Biochemist: Which surface of the target does this antibody Fv cover? The target is a toxin from Alphaproteobacteria, possibly just one domain of it.

Target sequence: MAEYRLSERTRADLIDIYDFTESRFGKYQAEAYYAGLIRSFGLLADFPLIGQQVDELAAGYRRFRFQSHLIFYTVQPDHVEIRAILHGAQDIRPQLFD

Starting design: VH: EVQLVESGGGLVQPGGSLRLSCAASGFTFSKYNMSWVRQAPGKGLEWVSLIAKSGYNKYYADSVKGRFTISRDNSKNTLYLQMNSLRAEDTAVYYCARDEKLDGKSAFGVWGQGTLVTVSS VL: DIQMTQSPSSLSASVGDRVTITCQASQDIDRTLNWYQQKPGKAPKLLIYDASKLHTGVPSRFSGSGSGTDFTFTISSLQPEDIATYYCQQDAAYTFTFGQGTKVEIK

The two are predicted to dock like this:
């Protein structure tokens, strides 16, 4: 079975996204959105190369869109590492990945 | 007592830089999203920037994107705003505000008294 | 970008009058609208959140209503201490916008 792992930053991103979604759209929508993000991690674990290469932002990184968010990840020998989840409206620059 | 105290305002030339600080006390700073809101003399309120409780996720009004950087140090209970390439239209009182989660809804429930930034040659 | 339009921009009323301020959003924001009071020389103060809920310590003469794009703020009986500018504010998406403000004065 393919495996994914979440970075410390990604765990914080999930909390931030849940808080914002709940504040704007309520608990039911926040739970549904969270579940969609988790399903996307599973998809990336099964198909590690499906995301777009974004080496210009950070070497070895790939990007996959889920609705309003971009999932950034790297492919490791035995798993994918989910590195960050950023809203598409953020000013996404290489310094975010240091 | 819950308190927010801004500092670092002053007079600066166009193109210059300033760093604002907001010292928080009386609450668990790391549990709250924080925001900067400004008000030009005689004008209304304008939201400037917000930073999530983690410090990772940052959002900006279009008028300041690329020039201002919000940051926080949760170990020092301090919010920052680095302002670069300042313009005359950035002249304002800058307020730090705590984003309240009231019944799951967002609102700015705690405000500092503000710090004045004047951008003039 | 969600624009917030307040009406009127200013008003004068007598003590005891009912005062109504409206706020219109450029798109449906459900109930994600807050009202603030700012007295001269002071920081803003949150009065109402989620369109109609009173923040702790706010007098019951203040109320809010509406959803979608049209919102109303009411002072049921204007008091001398209510001289202030009032702002609506939306927090939909990851950006926040304030209305331009409504200045309330006593005749």
């Amino acid at each position: 079975m393919a495996e994914y792992r979440l970075s410390e930053r990604t765990r914080a991103d999930l909390i931030d996204i849940y808080d914002f979604t709940e504040s704007r759209f309520g608990k039911y929508q926040a739970e549904a959105y969270y579940a969609g993000l988790i399903r996307s991690f599973g998809l990336l674990a099964d198909f590690p190369l499906i995301g777009q290469q974004v080496d210009e932002l950070a070497a070895g990184y790939r990007r996959f869109r889920f609705q309003s968010h971009l999932i950034f990840y790297t492919v490791q020998p035995d798993h994918v590492e989910i590195r960050a989840i950023l809203h598409g409206a953020q000013d996404i620059r290489p310094q975010l990945f240091d | 007592e819950v308190q927010l105290v801004e500092s670092g305002g002053g007079l600066v030339q166009p193109g210059g830089s300033l760093r604002l600080s907001c010292a928080a006390s009386g609450f668990t700073f790391s549990k709250y999203n924080m925001s900067w809101v400004r008000q030009a003399p005689g004008k209304g309120l304008e939201w400037v920037s917000l930073i999530a409780k983690s410090g990772y996720n940052k959002y900006y009004a279009d008028s300041v994107k690329g020039r201002f950087t919000i940051s926080r140090d949760n170990s020092k209970n301090t919010l920052y705003l680095q302002m670069n390439s300042l313009r005359a239209e950035d002249t304002a009182v800058y307020y730090c505000a705590r984003d309240e989660k009231l019944d799951g809804k967002s609102a700015f429930g705690v405000w500092g008294q503000g710090t004045l930034v004047t951008v003039s040659s | 970008d969600i624009q917030m339009t307040q009406s009127p921009s200013s008003l004068s009323a007598s003590v005891g009058d009912r005062v109504t301020i409206t706020c219109q959003a450029s798109q449906d924001i459900d109930r994600t609208l807050n009202w603030y009071q700012q007295k001269p020389g002071k920081a803003p103060k949150l009065l109402i959140y989620d369109a109609s809920k009173l923040h702790t310590g706010v007098p019951s003469r203040f109320s809010g209503s509406g959803s979608g794009t049209d919102f109303t703020f009411t002072i049921s009986s204007l008091q001398p201490e209510d001289i202030a500018t009032y702002y609506c504010q939306q927090d939909a998406a990851y950006t926040f916008t304030f209305g331009q403000g409504t200045k309330v004065e006593i005749k």

Structural biologist: It covers a helical stretch mixing charged and aromatic side chains, plus a neighbouring strand and loop. Every structure and binding outcome here comes from computation, not measurement. Numbering runs sequentially along each chain, and antibody residues are marked VH or VL.

Biochemist: What does VH D99->E, in CDR-H3, do?

Structural biologist: Predicted affinity is about the same, so the parent sequence, meaning the best design so far, stays as it is. The aspartate has no consistent partner on the toxin. The longer glutamate forms a salt bridge with target R24, which also gains a hydrogen bond from the VL D91 backbone, yet these bring no clear benefit.

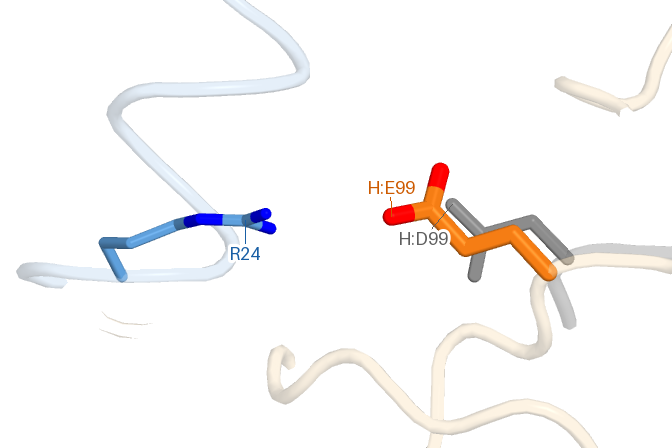
VH D99->E beside target R24, with the old side chain in gray, the new one in orange and the target in blue. Throughout, dashed lines are the polar contacts of just the one model drawn; the text goes by what most predictions agree on, which may be fewer bonds.

Biochemist: And VH N57->K, in CDR-H2?

Structural biologist: It is predicted to weaken binding severely. The asparagine hydrogen-bonds to target D13, D16 and Q90, whereas the lysine variant cannot be placed reliably. A positive charge might seem to suit two aspartates, but lysine is probably too long for this network and cannot accept hydrogen bonds as an amide does.

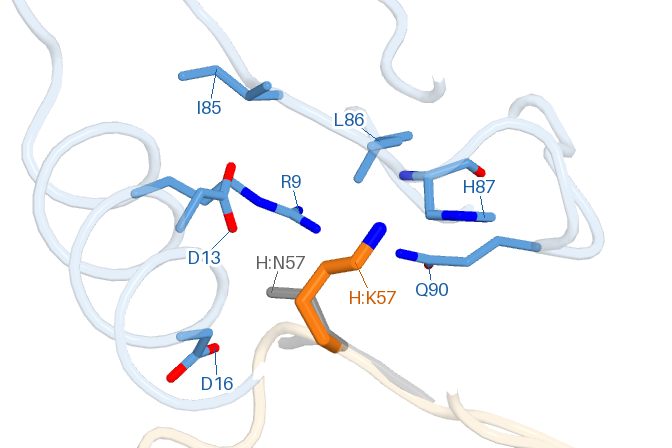
VH N57->K, overlaid on the parent's pose, with target R9, D13, D16, H87 and Q90.

Biochemist: What about VH F29->V, in CDR-H1?

Structural biologist: Predicted affinity rises, and this variant becomes the parent sequence. Neither residue makes a persistent contact with the toxin, although the VL D91 backbone gains a hydrogen bond to target R24. The effect may be indirect, through loop packing; the contacts do not settle it.

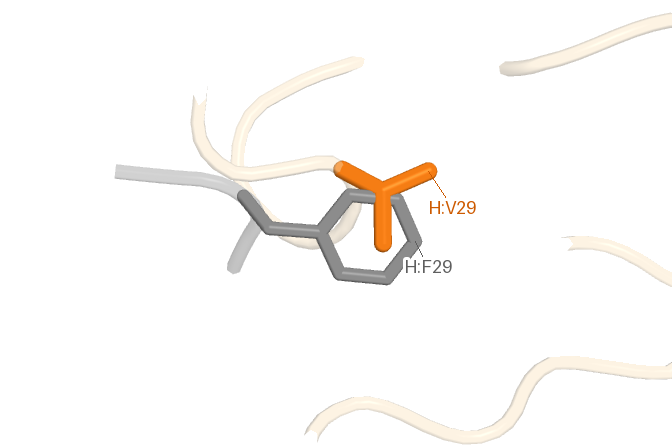
VH F29->V, with no target residue near enough to show.

Biochemist: How does VH S106->A, in CDR-H3, fare?

Structural biologist: It is predicted to improve binding and is kept. Serine hydrogen-bonds to target R24. Alanine instead rests against that arginine and makes a backbone-to-backbone hydrogen bond with target S23. Losing the hydroxyl may let the loop settle more snugly against the helix.

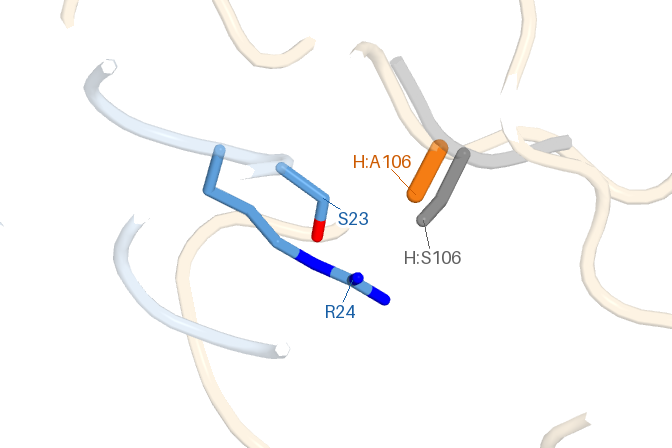
VH S106->A with target S23 and R24.

Biochemist: Back in CDR-H2, what happens with VH S54->N?

Structural biologist: Predicted affinity falls sharply. Serine holds target D16 with hydrogen bonds from both backbone and side chain. With asparagine, no dependable binding geometry emerges, which suggests that the larger amide cannot reproduce that close arrangement.

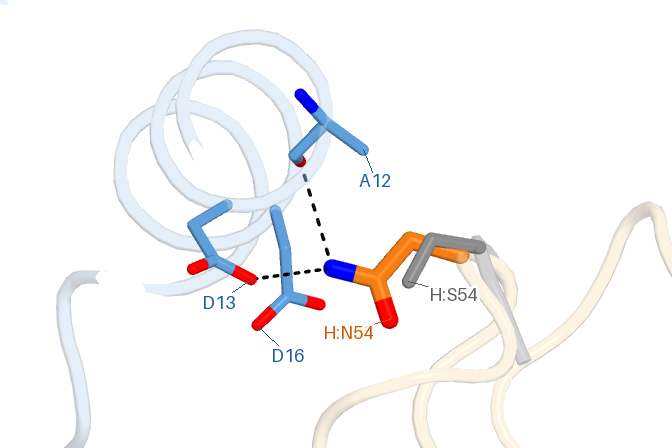
VH S54->N with target A12, D13 and D16.

Biochemist: And VL Y94->L, in CDR-L3?

Structural biologist: That is predicted to impair binding greatly. Tyrosine lies against target F20 and H87, and leucine touches both too, so the partners alone do not explain the loss. A broad, flat ring plausibly fits these two rings better than a branched side chain does.

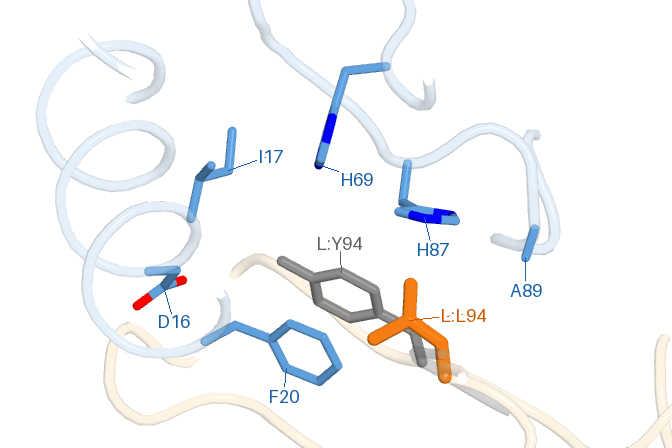
VL Y94->L among target residues including I17, F20, H69 and H87.

Biochemist: What about a small polar residue there, VL Y94->S?

Structural biologist: Predicted affinity drops far below the parent's. The model finds no convincing way to seat this variant, presumably because serine keeps a hydroxyl but lacks the ring that meets target F20 and H87.

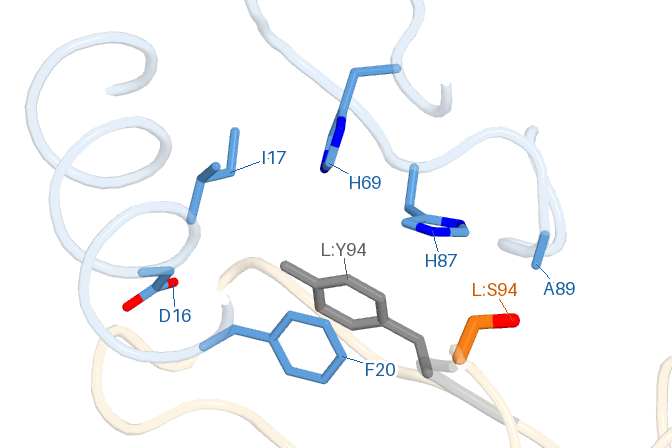
VL Y94->S with target F20, H87 and their neighbours.

Biochemist: What does VH A106->V do?

Structural biologist: It is predicted to weaken binding greatly, so alanine stays. Alanine sits against target R24 with its backbone bonded to target S23, while the valine variant's placement is uncertain. Such a close approach probably leaves no room for branching.

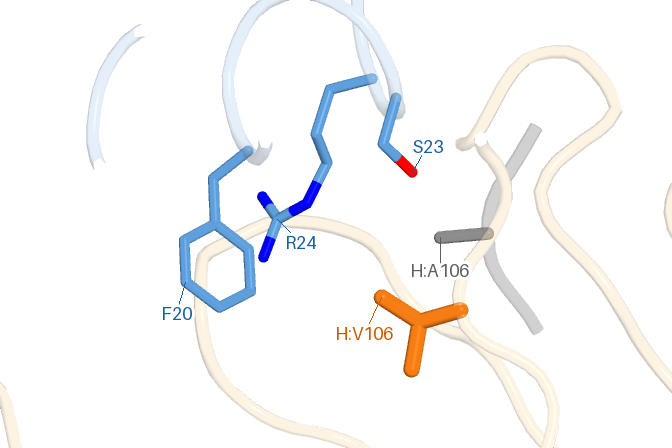
VH A106->V with target F20, S23 and R24.

Biochemist: And VH K101->R, also in CDR-H3?

Structural biologist: Predicted affinity falls. Lysine forms salt bridges with target D19 and E22; arginine keeps only the first and leans on target S23. VH L50 and A52 gain contact with target F20, but VH D99 loses the salt bridge to target R24 that it has in the current parent sequence. The bulkier guanidinium may shift the loop, costing more in charge pairing than it gains in packing.

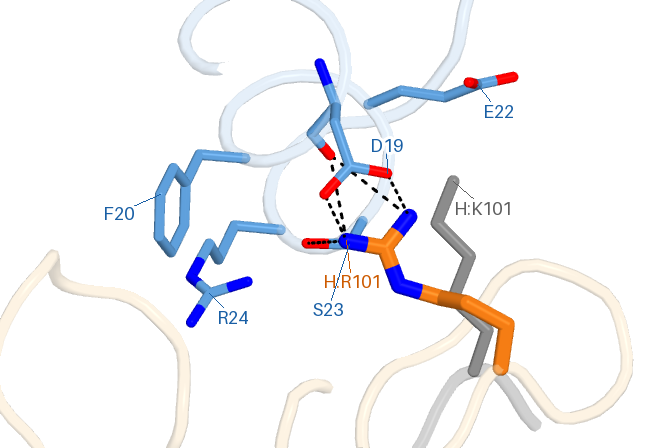
VH K101->R with target D19, F20, E22, S23 and R24.

Biochemist: What does VH D99->E do on the present parent sequence?

Structural biologist: Here it is predicted to strengthen binding, and it is carried forward. Both acids pair with target R24, and glutamate also comes near the like charge of target D19, so the contacts offer no obvious reason. The parent now carries VH V29 and A106, which may position the loop to suit the longer side chain.

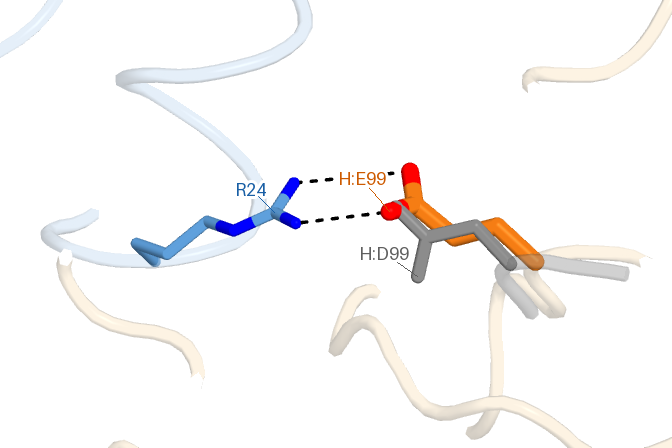
VH D99->E in this background, with target R24.

Biochemist: How about VL Y94->A?

Structural biologist: It is predicted to impair binding severely. Alanine still touches target H87 but no longer reaches target F20. VL F96 picks up contact with target R24, while VH Y59 loses its hydrogen bond to target Q90. Taken with leucine and serine, this points to a need for tyrosine's large aromatic surface.

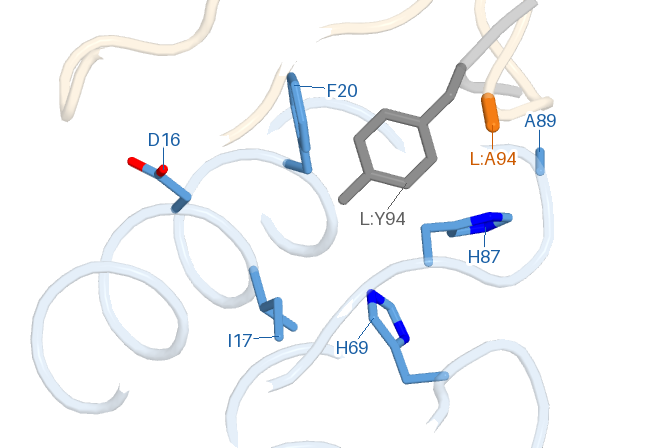
VL Y94->A with target F20, H87 and surrounding residues.

Biochemist: What comes of VH F108->L, in CDR-H3?

Structural biologist: Predicted affinity rises, and the mutation joins the parent sequence. Neither side chain engages the toxin consistently, but VL D30 now meets target F25. A smaller residue at the base of the loop might adjust how VH and VL sit together.

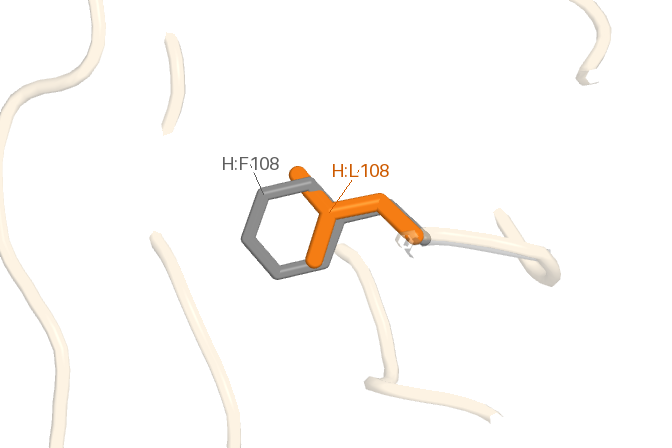
VH F108->L, with no target residue within drawing range.

Biochemist: And VH A52->M, in CDR-H2?

Structural biologist: It is predicted to improve binding and is retained. Alanine touches only target D16, whereas methionine also reaches target F20. Covering that ring with a flexible, nonpolar chain probably outweighs the lost packing between VH A106 and target R24.

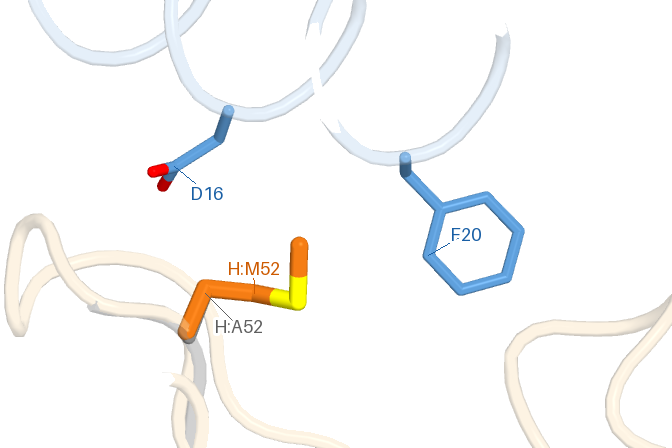
VH A52->M with target D16 and F20.

Biochemist: What about VH S54->D?

Structural biologist: Predicted affinity falls, so serine stays. Aspartate rests against target A12 and D16 without serine's hydrogen bonds, and its charge is probably repelled by target D13 and D16. The surrounding network rearranges: VH K53 gains a salt bridge to target D16, VH N57 trades its bond to target D16 for one to target R9, and VH K101 lets go of target D19.

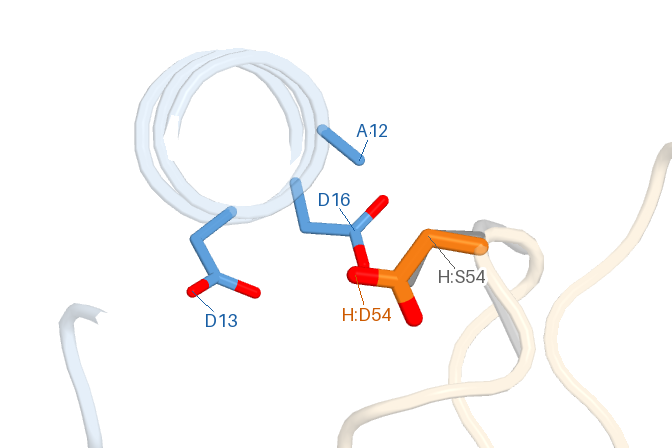
VH S54->D with target A12, D13 and D16.

Biochemist: And VL D91->W, in CDR-L3?

Structural biologist: It is predicted to weaken binding greatly. Tryptophan preserves the backbone hydrogen bond and packing with target R24, but cannot make aspartate's salt bridge. VH M52 also loses target F20, and VL D30 and T32 lose target F25, although VH K101 gains a bridge to target E22. Missing charge and added bulk probably both contribute.

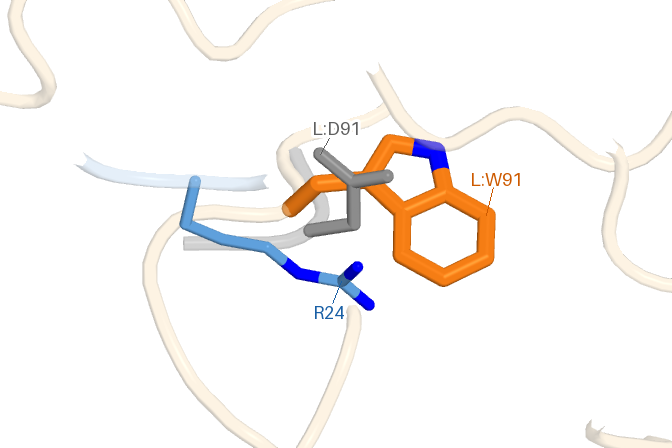
VL D91->W with target R24.

Biochemist: Which design comes out best overall?

Structural biologist: The one combining F29->V, A52->M, D99->E, S106->A and F108->L, all in VH. Its predicted binding is far better than the starting design's, and its interface is modelled with confidence.

Final design: VH: EVQLVESGGGLVQPGGSLRLSCAASGFTVSKYNMSWVRQAPGKGLEWVSLIMKSGYNKYYADSVKGRFTISRDNSKNTLYLQMNSLRAEDTAVYYCAREEKLDGKAALGVWGQGTLVTVSS VL: DIQMTQSPSSLSASVGDRVTITCQASQDIDRTLNWYQQKPGKAPKLLIYDASKLHTGVPSRFSGSGSGTDFTFTISSLQPEDIATYYCQQDAAYTFTFGQGTKVEIK

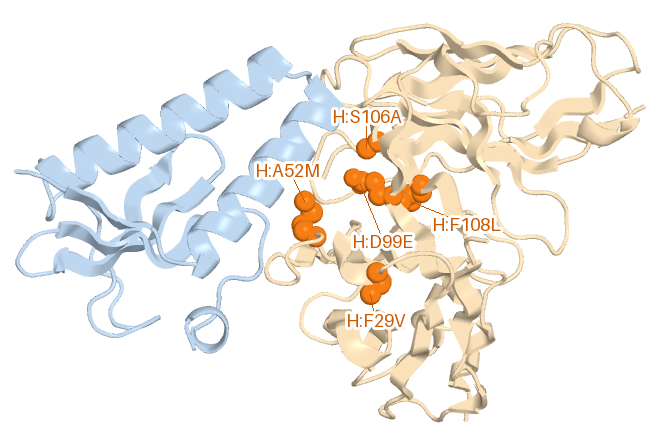
The whole final complex, with the target in pale blue, the binder in pale orange and the mutated side chains as orange spheres.

Biochemist: So what does this toxin want from a binder?

Structural biologist: The predictions favor compact, neutral hydrogen bonders at VH S54 and N57, facing the acidic patch of target D13 and D16, and lysines at VH 53 and 101 for target D19. Target R24 is best met by two acids, VH E99 and VL D91. Target F20 suits methionine at VH 52 and tyrosine at VL 94, which also covers target H87, while VH Y56 and Y59 and VL D30 and T32 extend the packing. Alanine suits VH 106, where the backbones meet, and smaller hydrophobic residues at VH 29 and 108 appear to help indirectly.

The predictions argue against extra bulk at VH 54 or 106, an acid at VH 54, lysine at VH 57, arginine at VH 101, tryptophan in place of VL D91, and giving up the ring at VL 94.